# Side-chain changes in a minibinder against a peptidoglycan-recognition protein

A binder that covers charged and polar groups strips them of water and must offer something in return. The site considered here, on a peptidoglycan-recognition protein from Clupeocephala, poses this problem with a mixture of acidic, basic, amide and nonpolar side chains. All structures described here, and all gains, losses and ties in binding, are computed estimates rather than measurements.

Target sequence, which may be one domain of the protein: MLHVNMDKEDTRRSGYCPFERQEVNITSRSDWGAMDPRRKKEMSEPAKRVVIHHTAIRNCATAQDCMEQVIRIQKMHVRDRDFDDIGYSFLVGQNGMLYEGRGWGIVGAHSKGHNLDSVGIAFMGNFNDDVPTSAALSSVKRLLQDGVLQGFLISNYTILGHRDLASTECPGNKLYSEIQRLGSDRE

Starting sequence of the 63-residue helical minibinder: MKLTIEEKRKLKKERGKEYYEKIKNTPIGEYLIKELGLTPEEFDKYGKDGLFFAQMFDWEDNR

Co-folded model of the target and the binder:
């Protein structure tokens, strides 16, 4: 069970059920079988930036395939690249399923020199060829809205592609052209 | 002579292509096919455009 239905809460929000948050279904580390991190570094303040990545290999569109890819990415990062943990904060499949990487509030390893104040989100696929699905884009948009509500992102955060910070084509042209839509409903 | 951001990006992609061609028929290539869970056809598709391996080299600096 990947989402939480809270019991009633006496909370008031305009136009929304007061005892239930907007539904953001994230497959937890325990649910996808993550290795424990070697070390974690907590962010001292809410993140100011969201950096969008792609994995640059085969996309995934089923729950089983996407979960297997997340497992393989963590193993490669930890075992082959000597990372403390999977480098991304979250990952998303073309089916819109979200996966907890390092998670909120933990410093990532996704953008050299830019990890301390940012959240790294990887779309699974090669987005020079693949087109991001509306399901994947909508899931990340909701994740970011929830991150602001939870206090893990500042309300006026900046959305960047990895290419804005490094000499890389990441996150691929077809995803890069869409990333500003991920924050379109905020001020 | 200094390279532009775009020229650096292009060179990283070409380095990725060259690396793929160097390792694809070696034990390193066999290892990577298994670790990525790819078919040989997928490994060729995603390796030969250089993007995956260019990105993997950037991981060296991201611990």
């Amino acid at each position: 069970m990947l989402h939480v239905n809270m019991d009633k809460e006496d909370t008031r929000r305009s136009g929304y059920c007061p005892f239930e948050r907007q539904e953001v279904n994230i497959t937890s580390r325990s649910d996808w079988g993550a290795m424990d991190p070697r070390r974690k570094k907590e962010m001292s303040e809410p993140a100011k930036r969201v950096v969008i990545h792609h994995t640059a290999i085969r996309n995934c569109a089923t729950a089983q395939d996407c979960m297997e890819q997340v497992i393989r990415i963590q193993k490669m990062h930890v075992r082959d690249r000597d990372f403390d943990d999977i480098g991304y904060s979250f990952l998303v499949g073309q089916n819109g399923m979200l996966y907890e990487g390092r998670g909120w509030g933990i410093v990532g390893a996704h953008s050299k020199g830019h990890n301390l104040d940012s959240v790294g989100i990887a779309f699974m696929g090669n987005f020079n060829d693949d087109v991001p699905t509306s399901a994947a884009l909508s899931s990340v948009k909701r994740l970011l809205q929830d991150g602001v509500l939870q206090g893990f992102l500042i309300s006026n955060y900046t959305i960047l592609g990895h290419r804005d910070l490094a000499s890389t084509e990441c996150p691929g042209n077809k995803l890069y052209s869409e990333i500003q839509r991920l924050g379109s409903d905020r001020e | 002579m200094k390279l532009t951001i775009e020229e650096k990006r292009k060179l990283k992609k070409e380095r990725g292509k060259e690396y793929y061609e160097k390792i694809k028929n070696t034990p390193i290539g066999e290892y990577l096919i298994k670790e990525l869970g790819l078919t040989p056809e997928e490994f060729d598709k995603y390796g030969k455009d250089g993007l995956f391996f260019a990105q993997m080299f950037d991981w060296e600096d991201n611990r």

Each design is made from the working design, meaning the best one so far. Target residues are identified as such, and all others belong to the binder.

## Helices 2–4 along the target surface

The first design combines p.Tyr31Asn and p.Tyr46Lys. In helix 2, Tyr31 lies against target Asp80 and hydrogen-bonds to it, while Tyr46 in helix 3 rests on target Ile57, Arg58 and Asn126. The predicted binding outlook for the pair is strongly negative, and both tyrosines stay. The variant cannot be placed reliably on the target, so its contacts are unknown. Losing aromatic packing and bringing a positive charge near target Arg58 could both be costly, but neither change is tested alone.

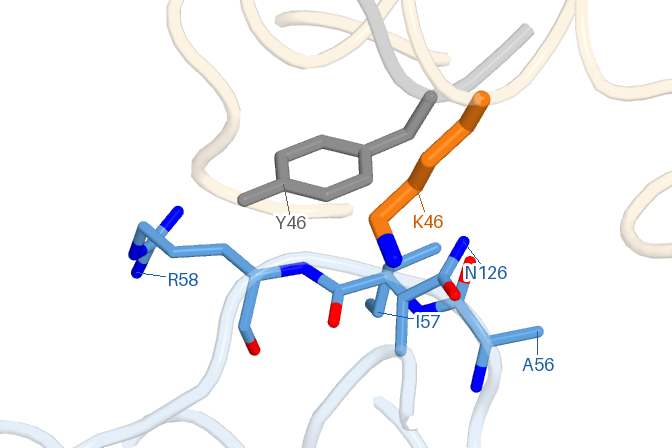
The p.Tyr46Lys change, with the variant laid onto the earlier pose, shows the old side chain in gray, the new one in orange and target Ala56, Ile57, Arg58 and Asn126 in blue. Only one of the repeated predictions is pictured each time, with dashes for its possible hydrogen bonds; only those that persist from model to model count as bonds in the text.

At the end of helix 4, p.Asn62Tyr replaces an amide that contacts target Phe83, Ala109 and His110 and hydrogen-bonds to the backbone of target Ser111 and Lys112. The variant is predicted to bind about as well as the working design and is not kept. Tyr62 rests on target Ala109, and its backbone bonds to target Asn115. Met56 gains contact with target Met76, while Trp59 leaves target Met76, His77 and Phe83, so gains and losses may cancel.

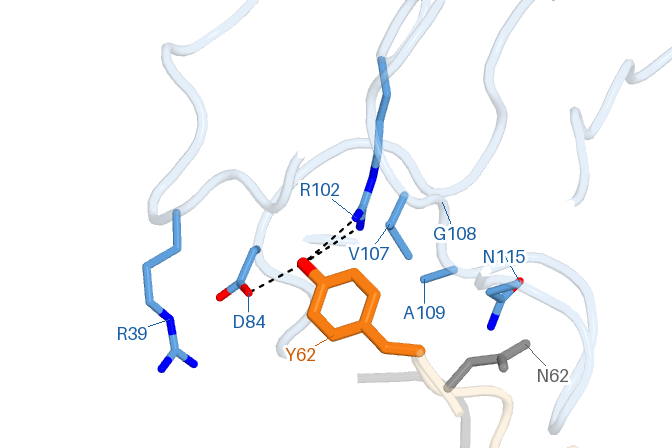
The p.Asn62Tyr change is shown near target Val107, Gly108, Ala109 and Asn115, with the old binder laid onto the new pose.

Near the start of helix 4, p.Leu51Asp replaces a leucine lying against target Asn128 and Glu169. With this change in place, predicted binding rises, and the variant becomes the working design. Asp51 and nearby Asp49 both gain hydrogen bonds to target Asn128, and Arg9 reaches target Arg163. This polar patch seems to suit a hydrogen-bond acceptor better than a hydrocarbon. The benefit apparently outweighs both the like charge of target Glu169 and the packing lost by Leu36 and Trp59 around target Met76.

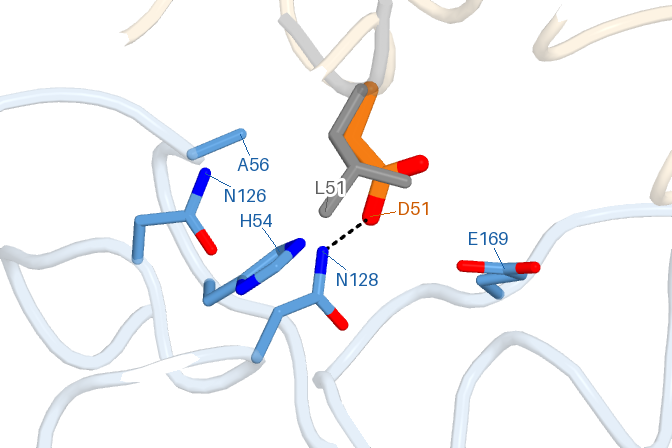
The p.Leu51Asp change is shown with target His54, Ala56, Asn126, Asn128 and Glu169.

## Helices 1 and 2 beside target Glu169 and Asp80

In helix 1, p.Lys13Arg replaces a lysine that touches target Glu169 and forms a salt bridge with it. Of the working design and this variant, the better predicted binder is the variant, which is carried forward. Arg13 still lies against target Glu169 but lacks the salt bridge, while Asp51 gains a hydrogen bond to target His54. The advantage may therefore be indirect, arising from better seating of helix 4.

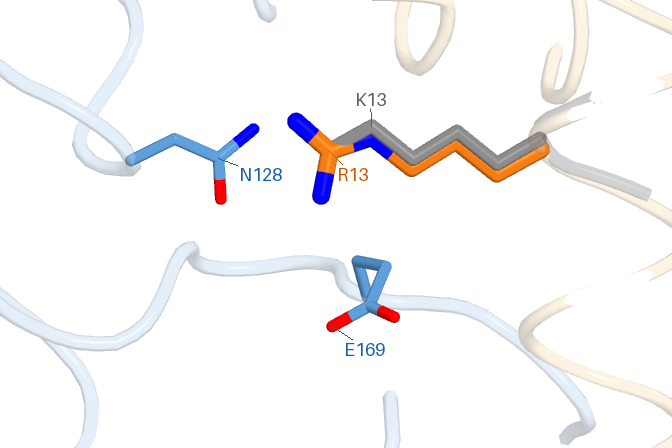
The p.Lys13Arg change is shown beside target Asn128 and Glu169.

The next design, p.Tyr31Lys, removes the ring that contacts and hydrogen-bonds to target Asp80. Its computed binding outlook is likely neutral, and the working design is unchanged. Lys31 keeps the packing and forms a salt bridge with target Asp80. Leu36 returns to target Met76, but Trp59 loses its packing against target Arg81. An ion pair that competes with water may be worth little more than the hydrogen bond it replaces.

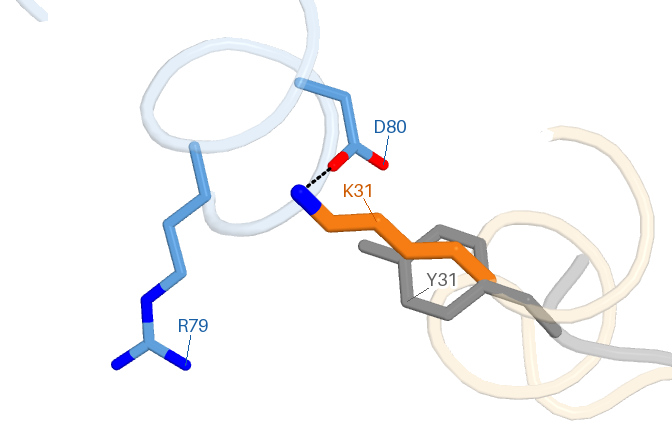
The p.Tyr31Lys change is shown beside target Arg79 and Asp80.

Another design pairs p.Ile5Pro with p.Tyr31Lys. Ile5 has no persistent target contact, and Tyr31 meets target Asp80 as before. This variant is predicted to bind better, and both changes enter the working design. Lys31 again forms the salt bridge, Pro5 makes no lasting contact, and Arg9 loses hydrogen bonds to the target backbone. Since p.Tyr31Lys alone is neutral, the proline appears to make the difference, at least alongside Lys31. The contacts do not explain why, although proline often fits well at the start of a helix.

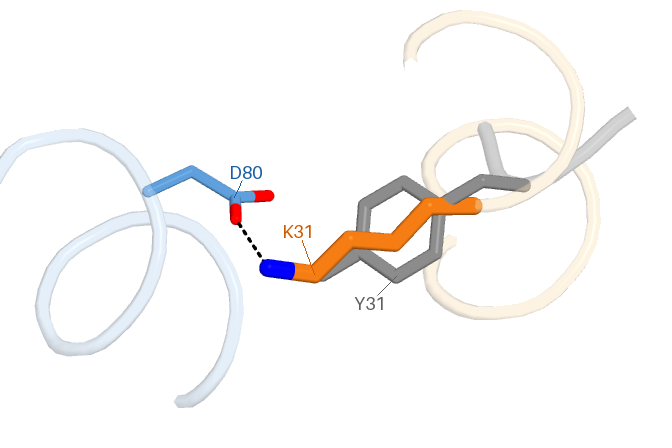
The p.Tyr31Lys change in the paired design is shown with target Asp80.

The changes p.Ile28Glu, p.Ile33Lys and p.Lys34Glu in helix 2 come together with p.Phe57Leu in helix 4. Neither isoleucine has a steady partner on the target, the Lys34 backbone bonds to target Arg72, and Phe57 only grazes target Arg81. With these changes in place, modelled binding rises, and all are kept. Glu34 preserves the backbone bond, Glu28 brushes target Arg81, and Lys33 and Leu57 make no lasting contact. Packing returns between Glu42 and target Arg58, and between Trp59 and target Met76. A more polar helix 2 might help the binder settle, but no single change can be credited.

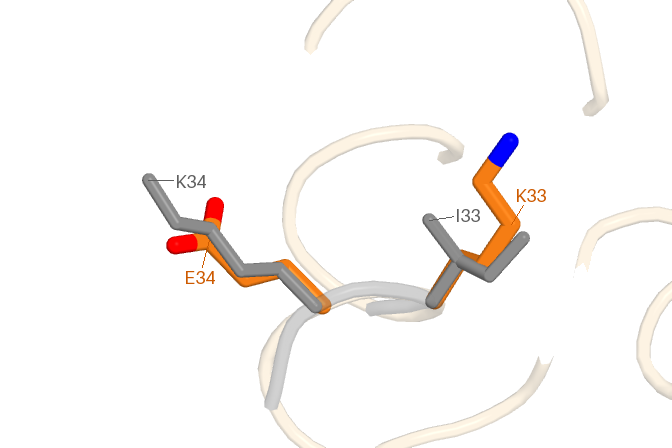
The p.Lys34Glu and p.Ile33Lys changes are shown, with no target residue near enough to be drawn.

Back in helix 1, p.Arg13Gln replaces the arginine resting on target Glu169. Between the working design and this variant, neither is predicted to be the better binder, so Arg13 stays. Gln13 keeps the contact, while salt bridges appear from Arg9 to target Glu169 and from Asp61 to target Lys112. A positive charge at position 13 thus seems dispensable.

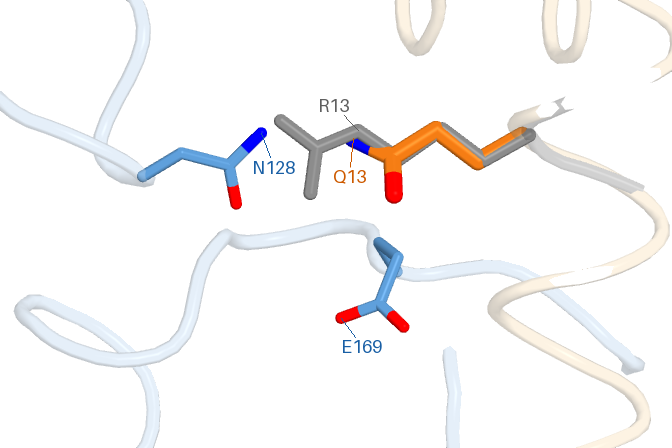
The p.Arg13Gln change is shown beside target Asn128 and Glu169.

The change p.Arg13Met replaces the same arginine at target Glu169. Its predicted binding outlook is likely negative, and it is not adopted. Met13 also lies against target Glu169, and Arg9 again bridges to that glutamate. However, Arg9 leaves target Arg163, and Asp51 trades its hydrogen bond to target Asn128 for one to the backbone of target Cys170. Because uncharged glutamine is tolerated, the likelier cause is the loss of a polar tip in polar surroundings.

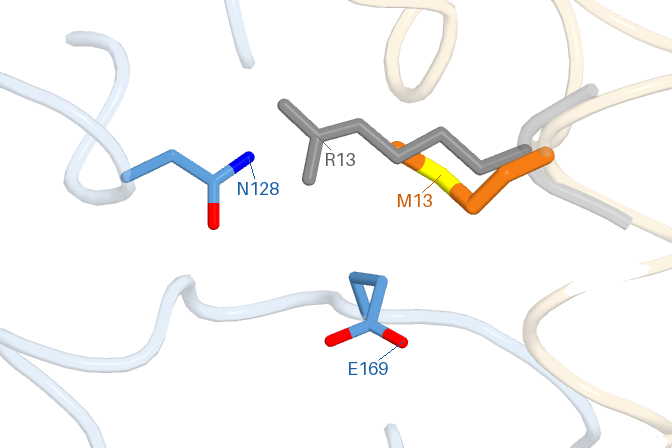
The p.Arg13Met change is shown beside target Asn128 and Glu169.

## Helix 4, the tail and neighboring contacts

At the C terminus, p.Arg63Ser removes an arginine that forms a salt bridge with target Asp82. The variant is expected to bind about as well as the working design and is set aside. Ser63 only skims target Asp84, but Asp61 now contacts target Phe83 and bonds to the backbone of target Asp84. The Trp59 backbone also bonds to target Arg81. These additions may offset the lost ion pair.

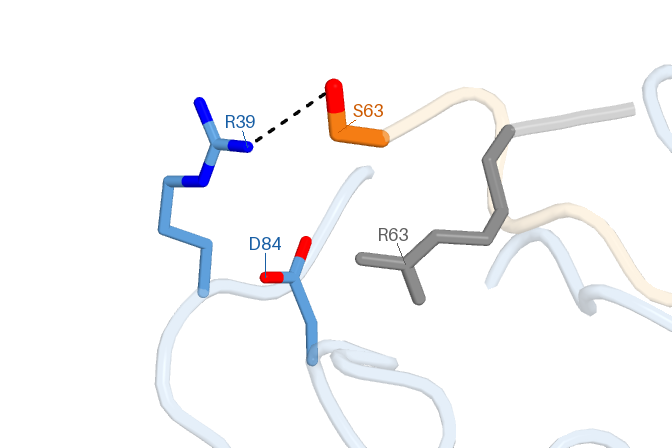
The p.Arg63Ser change is shown near target Arg39 and Asp84, with the old binder laid onto the new pose.

In the middle of helix 4, p.Met56Gln replaces a methionine lying along target Arg81. With glutamine in place, computed binding stays level, and Met56 is retained. Gln56 preserves the packing and adds a hydrogen bond to target Arg81, while the Arg63 backbone bonds to target Asp84 and Arg102. The glutamine's new bond may merely repay the cost of taking its amide out of water.

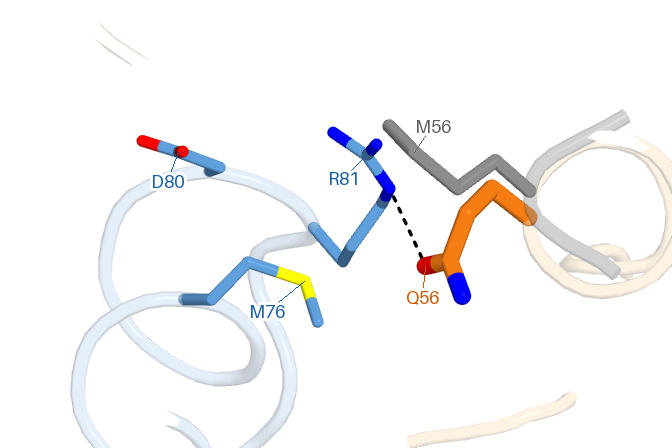
The p.Met56Gln change is shown with target Met76, Asp80 and Arg81.

The next design combines p.Gly37Trp, p.Asp49His, p.Asp51Tyr and p.Arg63Asn. The backbone of loop residue Gly37 bonds to target Arg58, and Arg63 pairs with target Asp82. Asp49 hydrogen-bonds to target Asn126 and Asn128, as Asp51 does to target His54 and Asn128. Of the two designs, the better predicted binder is by far the working design, which stands. No dependable bound arrangement emerges for the variant. Larger rings could disrupt the aspartates' hydrogen bonds, and tryptophan could strain a turn suited to glycine, but these effects cannot be separated.

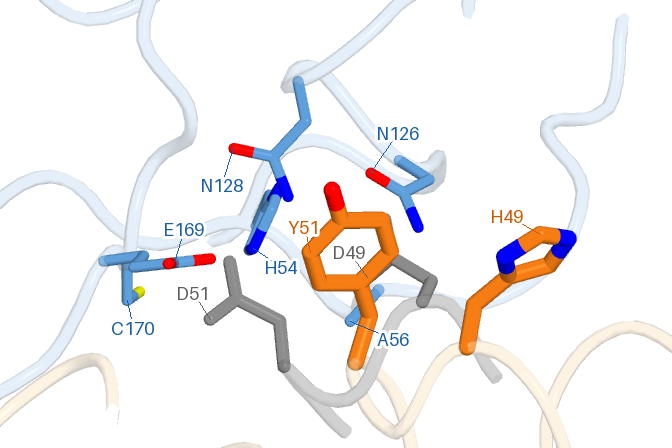
The p.Asp51Tyr and p.Asp49His changes are shown near target His54, Asn126, Asn128 and Glu169.

The change p.Gln55Asn shortens a helix 4 side chain that hydrogen-bonds to the backbone of target His54. Its modelled binding outlook is likely neutral, and Gln55 stays. Asn55 bonds to target Thr168 instead, Asp61 forms a salt bridge with target Lys112, and Arg63 adds contact with target Asp82. The shorter amide appears to find a partner of similar value.

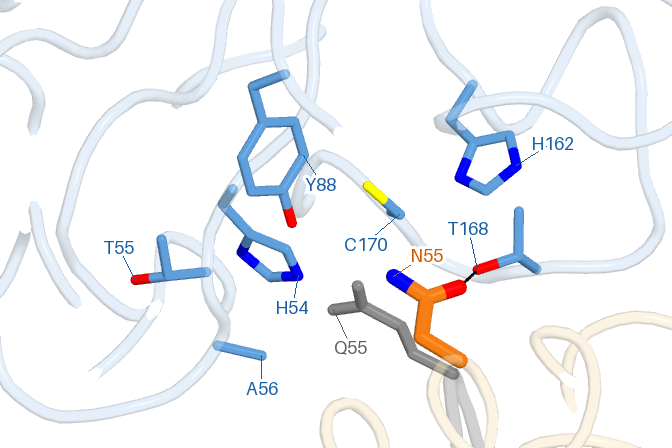
The p.Gln55Asn change is shown among target His54, Thr55, Tyr88 and Thr168.

Farther along helix 4, p.Asp61Asn neutralizes a residue in only marginal contact with target Lys112. The variant is predicted to bind about equally well and is not carried forward. Asn61 has no steady target partner, and Arg63 gains packing against target Asp82. The charge at position 61 probably contributes little.

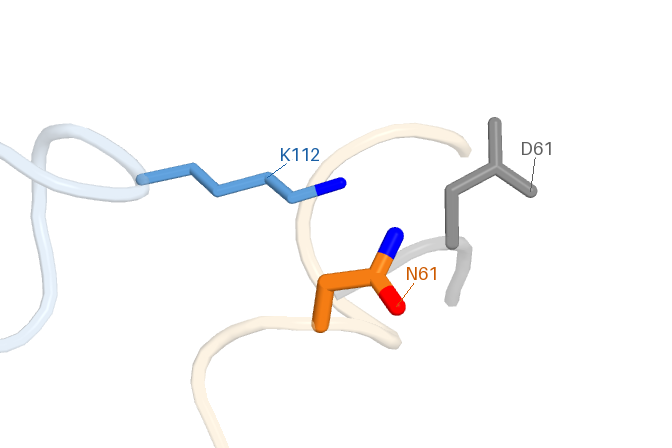
The p.Asp61Asn change is shown near target Lys112, with the old binder laid onto the new pose.

Another design brings together p.Gly16Ala and p.Glu18Lys in helix 1, p.Lys33Ile in helix 2 and p.Asn62Glu in helix 4. Of the old residues, only Asn62 has a persistent contact, with target Lys112. With these changes in place, predicted binding falls sharply, and the working design is retained. Glu62 hydrogen-bonds to target Asn115, and the other new residues make no lasting contact. Arg9 leaves target Arg163 and forms a salt bridge with target Glu169. These shifts do not explain so large a loss, and no single change can be blamed.

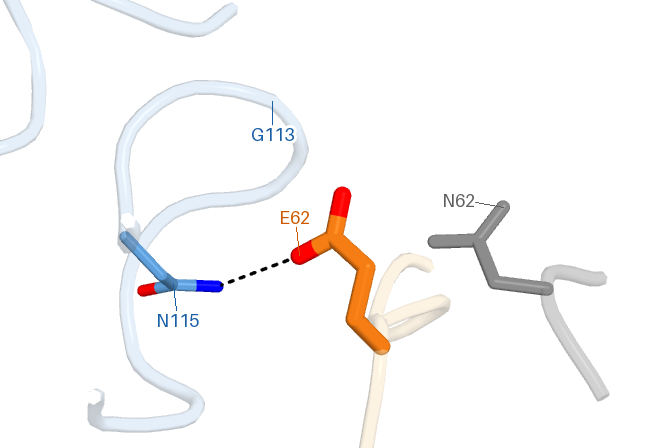
The p.Asn62Glu change is shown near target Gly113 and Asn115, with the old binder laid onto the new pose.

## The whole interface

The best design overall carries p.Ile5Pro, p.Lys13Arg, p.Ile28Glu, p.Tyr31Lys, p.Ile33Lys, p.Lys34Glu and p.Leu51Asp, together with p.Phe57Leu. It is predicted to bind far better than the starting design, and its interface is modelled with confidence.

Final sequence: MKLTPEEKRKLKRERGKEYYEKIKNTPEGEKLKEELGLTPEEFDKYGKDGDFFAQMLDWEDNR

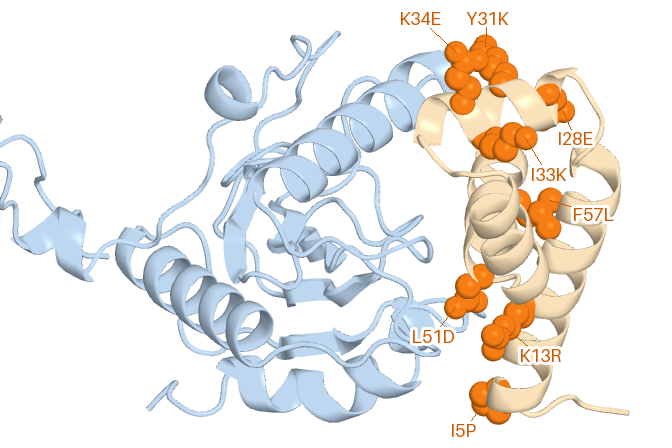
The final complex is shown with the target in pale blue, the binder in pale orange and the side chains that differ from the start as orange spheres.

The predictions favor small hydrogen-bond acceptors facing target His54, Asn126 and Asn128, supplied here by Asp49 and Asp51. The evidence is most direct at position 51, where aspartate outperforms leucine. Beside target Glu169, they favor arginine or glutamine at position 13.

The favored model also places Leu36, Phe52 and Trp59 around target Met76, and Tyr46 over target Ile57. Gly37, Leu38 and Glu42 meet target Arg58, while Arg9 and Lys12 hold the target loop around Ser167. None of these is changed alone, so their importance is inferred from contacts. Positions 31, 55, 56 and 61–63 each tolerate a single replacement, and an added hydrogen bond or salt bridge does not by itself ensure better predicted binding.

The predictions argue against leucine at position 51 and methionine at position 13. They also disfavor, as groups, the changes that remove Tyr31 and Tyr46 together, the set that puts bulky rings at positions 37, 49 and 51, and the combination of Ala16, Lys18, Ile33 and Glu62. Overall, they favor nonpolar packing over target Ile57 and Met76, with polar side chains facing target Asn128 and Glu169.